# Editing a minibinder against the molybdopterin synthase sulfur carrier subunit

The target is the bacterial molybdopterin synthase sulfur carrier subunit.

Target sequence: MKIELLLFASMKEKIGKSKIEIEANEPCTVQGLLDVLFLQYPAISPFAKSILVSVNQEFADRNEIIHARDEVAIFPPVSGG

Starting binder: SVEDLEEMLRYLLKVGARDYKKLEKEMKKHGASEEDLRIVANFLAAREQAEELLAAGPEGEEGEEMLEEVIHDFRKETLKPFNEVKALRAQ

Modelled complex:
Amino acid sequence: MKIELLLFASMKEKIGKSKIEIEANEPCTVQGLLDVLFLQYPAISPFAKSILVSVNQEFADRNEIIHARDEVAIFPPVSGG
Amino acid sequence: SVEDLEEMLRYLLKVGARDYKKLEKEMKKHGASEEDLRIVANFLAAREQAEELLAAGPEGEEGEEMLEEVIHDFRKETLKPFNEVKALRAQ
């Protein structure tokens, strides 16, 4: 299953793209998706506990199942000044 | 960049609006506690600050700093409705 991820801010900067595809096994949880992402892009692993994920423009728990047509977005932490 | 941060904030505003609507539905079903009302007030204040900043058209390094601060605060306040909906449904 291929999942398209929307990337913002420091994620977009570190990966160099606003969208990427992640190949994942079915069924794929949010946490499972993040685990694959961190293996492919180790530089973002320090964000692992701070990343928030939305599925179809609603926040999602790490145990939520992702489907191939879902809109998935990943939100890194930002400096608060 | 300013554009990247604005893009993120606009998307977060959409996500927050959907989760906030869910909290409103749960409060109508179950009644609103004092904590629920505080969550609502804080979320609405954070949303207003975010919308005002976007409308102002922030630019440059100062614009980036303002956006980062507003995004940091809004992330916190937009998660509270989501978490409260989960808590209410688990009861």

Every structure and outcome here is a computer prediction, and none has been measured.

## Round 1

Q: What does F to Y at binder position 82 do?

A: The score stays about level. Both rings rest against target F59 and A60. The added hydroxyl hydrogen-bonds to the backbone of target D61, without evident benefit.

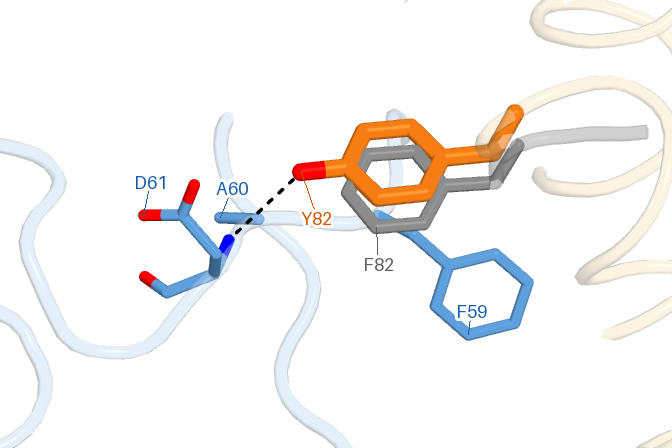
F to Y at position 82 beside target F59, A60 and D61, with the old side chain gray, the new orange and the target's residues blue. Throughout, dashed lines are the polar contacts of just the one model drawn; the text follows the consensus of the predictions, so the two can differ.

## Round 2

Q: How does V to N at position 15 fare?

A: It is far inferior by the score. Binder V15 sits against target S54, Q57, E58 and F59; with N, the binder cannot be placed reliably. Burying a polar amide in this spot is probably costly.

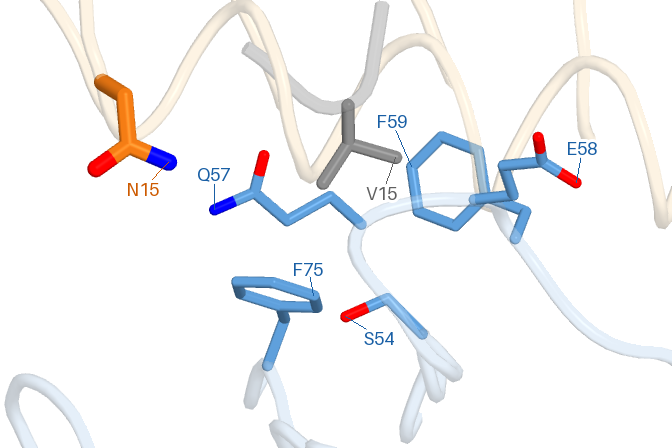
V to N at position 15, overlaid on the earlier pose, near target S54, Q57, E58 and F59.

## Round 3

Q: What follows from H to T at position 72?

A: The score hardly moves. Binder H72 lies against target G80, while the shorter T only grazes target V78. The G80 contact appears dispensable.

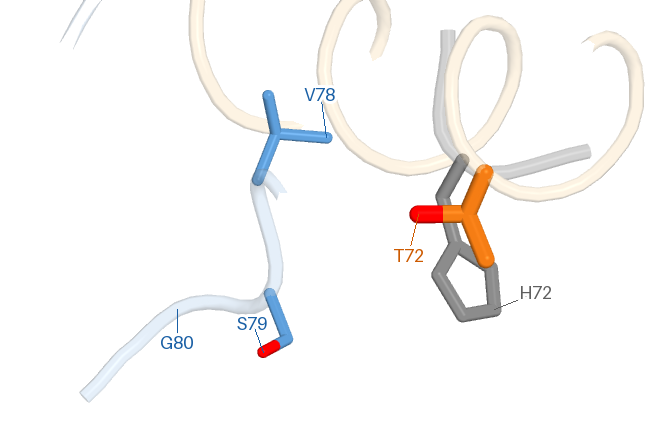
H to T at position 72, with target V78, S79 and G80.

## Round 4

Q: And L to W at position 5?

A: By the score, this is inferior. Binder L5 just brushes target A9 and V78. W presses on A9, but binder R18, E68 and R75 lose contacts with target E58, V78 and S50, respectively. The bulky ring may shift how the binder sits.

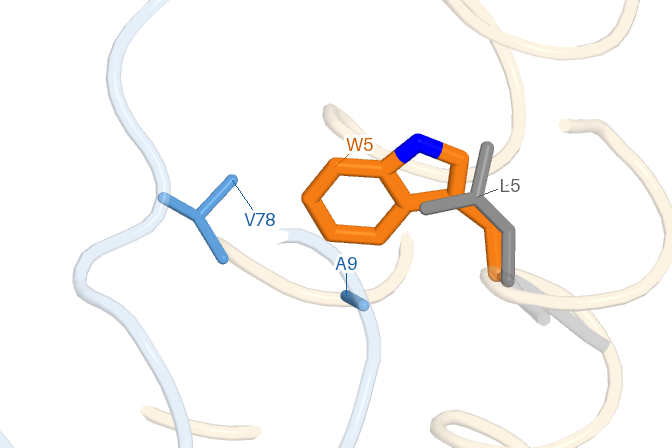
L to W at position 5, near target A9 and V78.

## Round 5

Q: What happens with R to Q at position 18?

A: It roughly ties with the parent sequence. Binder R18 touches target Q57 and E58 and hydrogen-bonds to the N56 backbone. Q keeps only the Q57 contact, suggesting the others add little.

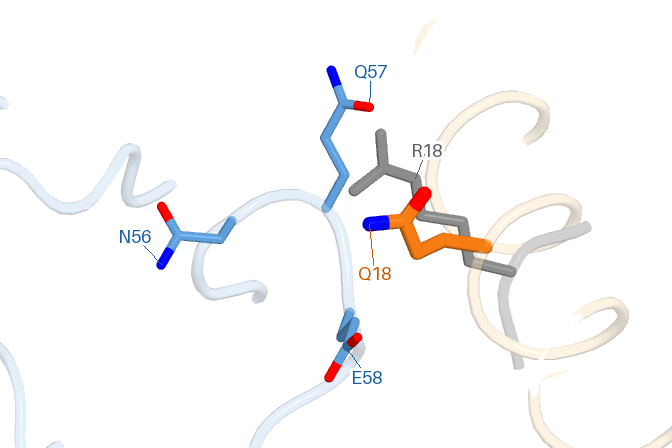
R to Q at position 18, alongside target N56, Q57 and E58.

## Round 6

Q: How does I to V at position 71 compare?

A: The two score about alike. Although a carbon smaller, V still supplies a nonpolar surface for target V78.

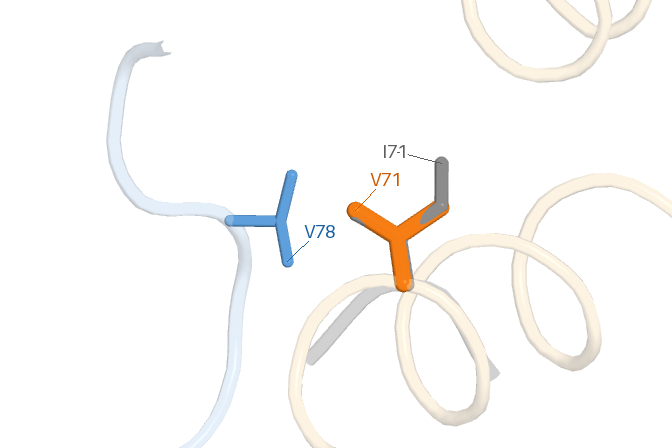
I to V at position 71, next to target V78.

## Round 7

Q: What comes of Y to F at position 11?

A: The score is essentially unchanged. F gives up the contact and hydrogen bond with target E71 but stays against L6, F8, A73 and F75. On this hydrophobic patch, the ring seems to matter more than the hydroxyl.

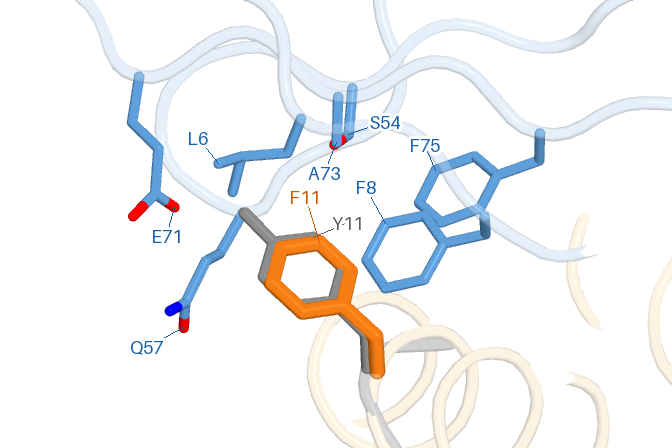
Y to F at position 11, among target L6, F8, E71, A73 and F75.

## Round 8

Q: Where does T to A at position 78 leave the design?

A: It is superior by the score and becomes the parent sequence. Both side chains meet target F59, so the contacts do not explain the gain. Possibly A helps because it favors a helix more than the branched T does.

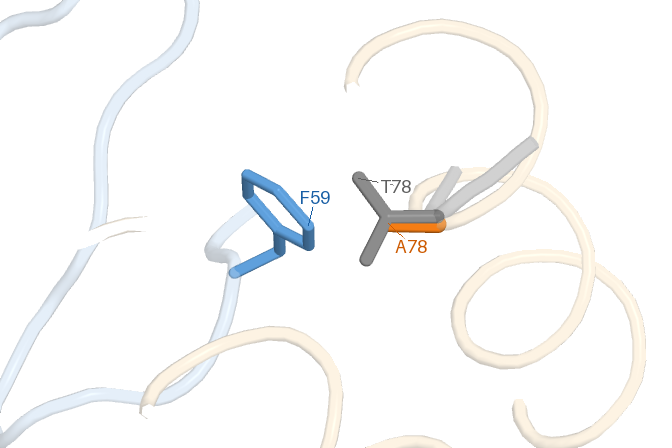
T to A at position 78, beside target F59.

## Round 9

Q: What about D to E at position 19, A to S at position 45 and F to H at position 82 together?

A: The combination is superior by the score, and all three edits carry forward. Binder D19 hydrogen-bonds to the backbone of target F59 but holds its negative charge near E58. The longer E keeps that bond and lies against both residues, perhaps easing the repulsion. Binder H82 retains target F59 and releases A60, while binder E68 gains target S79. Position 45 has no lasting target contact either way. No single edit can take the credit.

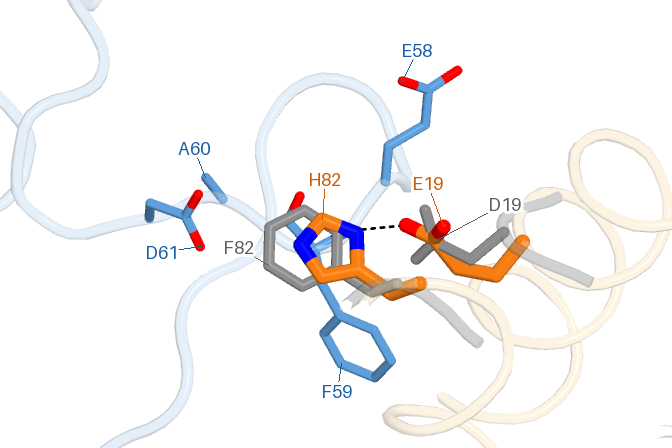
D to E at position 19 and F to H at position 82, with target E58, F59, A60 and D61.

## Round 10

Q: What is the effect of E to D at position 7?

A: The score holds about steady. The shorter acid loses the salt bridge to target K12 and only skims F8, while binder M8 picks up target V78. That bridge looks optional.

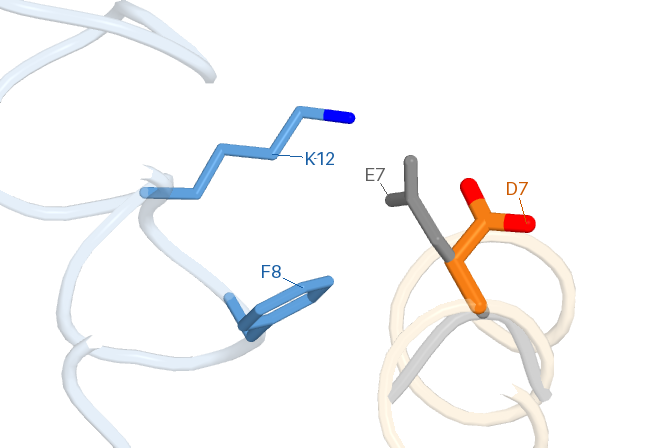
E to D at position 7, near target F8 and K12.

## Round 11

Q: How does L to I at position 12 turn out?

A: It is on a par with the parent sequence. Either hydrophobic isomer fits against target F59 and F75. Binder E68 and H72 lose touch with target S79 and G80 at no apparent cost.

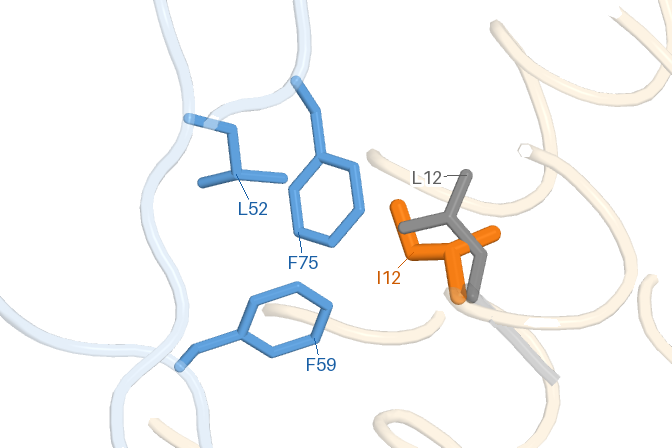
L to I at position 12, with target L52, F59 and F75.

## Round 12

Q: And L to R at position 12?

A: This edit is inferior by the score. R keeps target F75 but loses F59. Binder M8 gains target A9, binder R75 loses its hydrogen bond to the target P76 backbone, and the S79 and G80 contacts go again. Since those last losses were harmless with I, the likelier cause is a charge placed between aromatic rings.

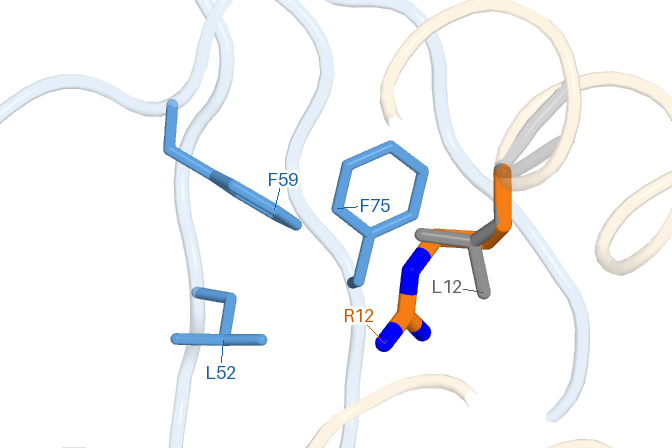
L to R at position 12, with target L52, F59 and F75.

## Round 13

Q: What does R to E at position 18 bring?

A: There is no real change in the score. E still touches target Q57, though it now sits near the like-charged E58. Tolerance of both Q and E suggests that charge matters little here.

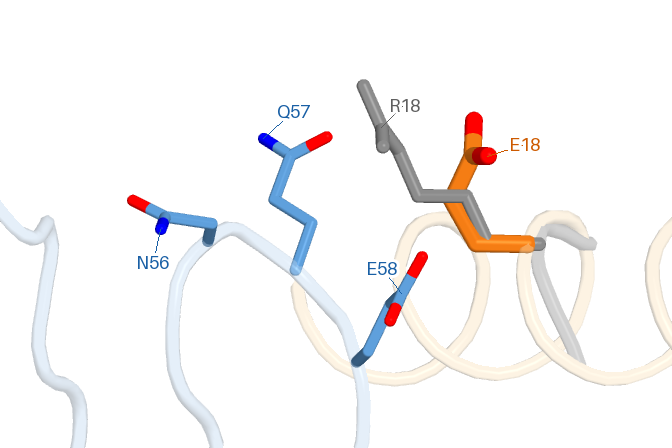
R to E at position 18, alongside target N56, Q57 and E58.

## Round 14

Q: How do L to K at position 12, K to R at position 14 and R to K at position 75 fare together?

A: The score marks them as far inferior. Binder K12 keeps target F75 but loses F59, and position 14 grazes target Q57 as before. Binder R75 touches target L52 and hydrogen-bonds to the S50 and P76 backbones, whereas K makes no stable contact. The contacts with target S79 and G80 also vanish. Round 12 makes the charge at position 12 a suspect, but the edits cannot be separated.

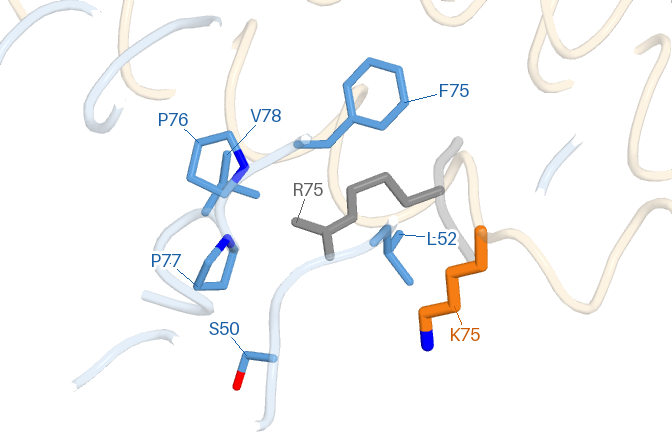
R to K at position 75, near target S50, L52 and P76.

## Round 15

Q: What results from K to Y at position 22?

A: The variant is inferior to the parent sequence by the score. Y still touches target E58, but a neutral hydrogen bond replaces the salt bridge. The charge pairing probably matters here.

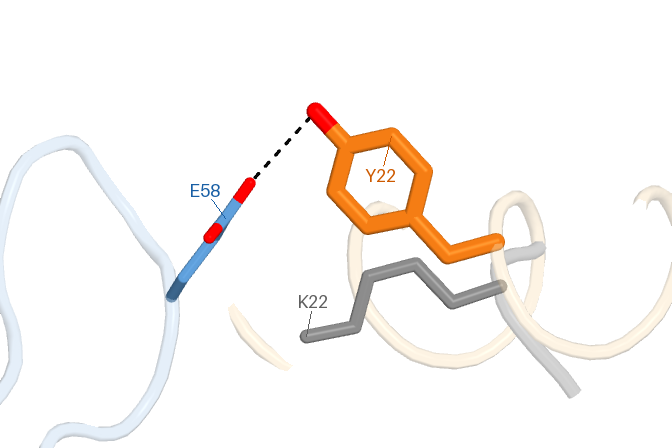
K to Y at position 22, beside target E58.

## Round 16

Q: What about E to V at position 7?

A: The score is much the same. V touches target F8 but cannot pair with K12, again suggesting an expendable salt bridge. Elsewhere, binder H82 gains a hydrogen bond to target D61, and binder E68 leaves target S79.

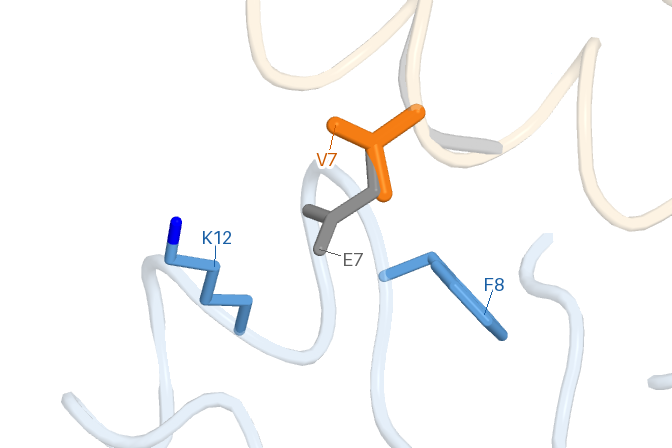
E to V at position 7, near target F8 and K12.

## Round 17

Q: How does R to M at position 75 compare?

A: Superior by the score, it becomes the parent sequence. M gives up the hydrogen bonds to the target S50 and P76 backbones but stays against L52, and binder M8 gains target V78. An uncharged side chain plausibly suits the nonpolar L52 better than R or K, outweighing the lost bonds.

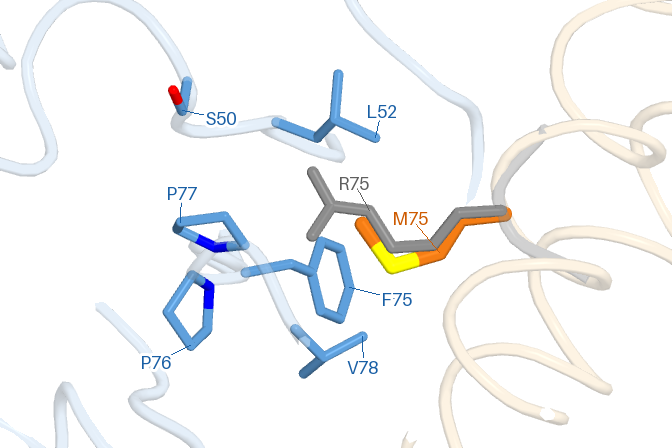
R to M at position 75, near target S50, L52 and P76.

## Round 18

Q: What do K to E at position 14, V to F at position 15 and E to N at position 69 do together?

A: By the score, the result is far inferior. Binder E14 has a fainter contact with target Q57 than K does. Binder F15 meets the same target residues as V, and position 69 trades contact with target G80 for a hydrogen bond to the G81 backbone. Target V78 loses binder M8 and gains binder H72. The large ring may crowd a site suited to V, though no variant tests it alone.

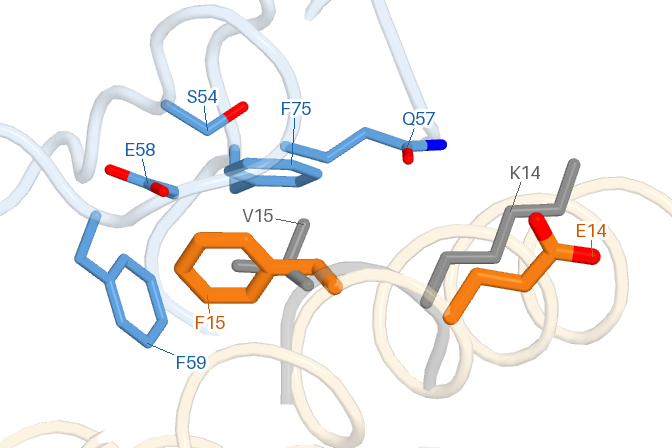
V to F at position 15 and K to E at position 14, with target S54, Q57, E58 and F59.

## Round 19

Q: What follows from R to K at position 18, E to N at position 19 and H to F at position 82?

A: This set is inferior by the score. Binder K18 swaps a salt bridge with target E58 for a hydrogen bond to the N56 backbone. Binder N19 scarcely reaches target E58 and F59 and loses the F59 backbone bond. Binder F82 lies against target F59, A60 and D61 but lacks the hydrogen bond from H to D61. Since position 18 tolerates other edits, suspicion falls on 19 and 82, without singling out either.

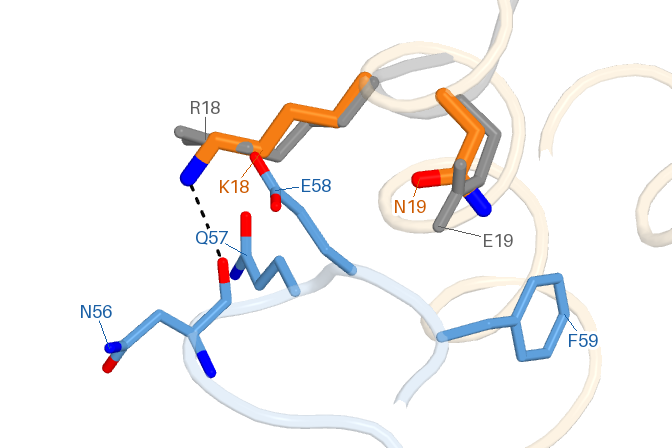
R to K at position 18 and E to N at position 19, with target N56, Q57, E58 and F59.

## What this target wants

The best design comes from round 17 and carries E19, S45, M75, A78 and H82. It is far superior to the start by the score, and its interface is predicted with confidence.

Final binder: SVEDLEEMLRYLLKVGAREYKKLEKEMKKHGASEEDLRIVANFLSAREQAEELLAAGPEGEEGEEMLEEVIHDFMKEALKPHNEVKALRAQ

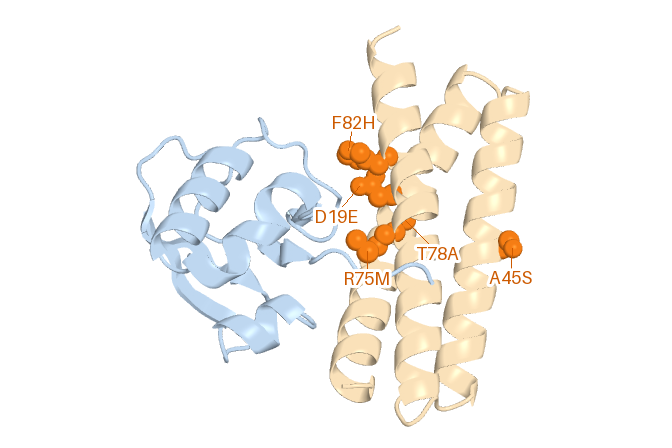
The final complex, target pale blue and binder pale orange, with side chains changed from the start as orange spheres.

The predictions favor a hydrophobic core. On the binder's first helix, that means Y or F at 11 against the target's L6, F8, A73 and F75 patch, L or I at 12 against target F59 and F75, and a compact V at 15. On the third helix, they favor M at 75 against target L52 and a small A at 78 against target F59. Binder M8 and L79 also line this core but are untested.

Around it, the predictions favor K at 22 paired with target E58. E at 19 and H at 82 are worth keeping, though their support comes only from combined edits. Binder positions 7, 18, 71 and 72 accept the single edits tried.

The predictions argue against positive charge at 12, a polar amide at 15, a bulky W at 5 and, less certainly, a large ring at 15. Extra hydrogen bonds alone promise little: fitting nonpolar side chains to this target's hydrophobic face appears to count for more.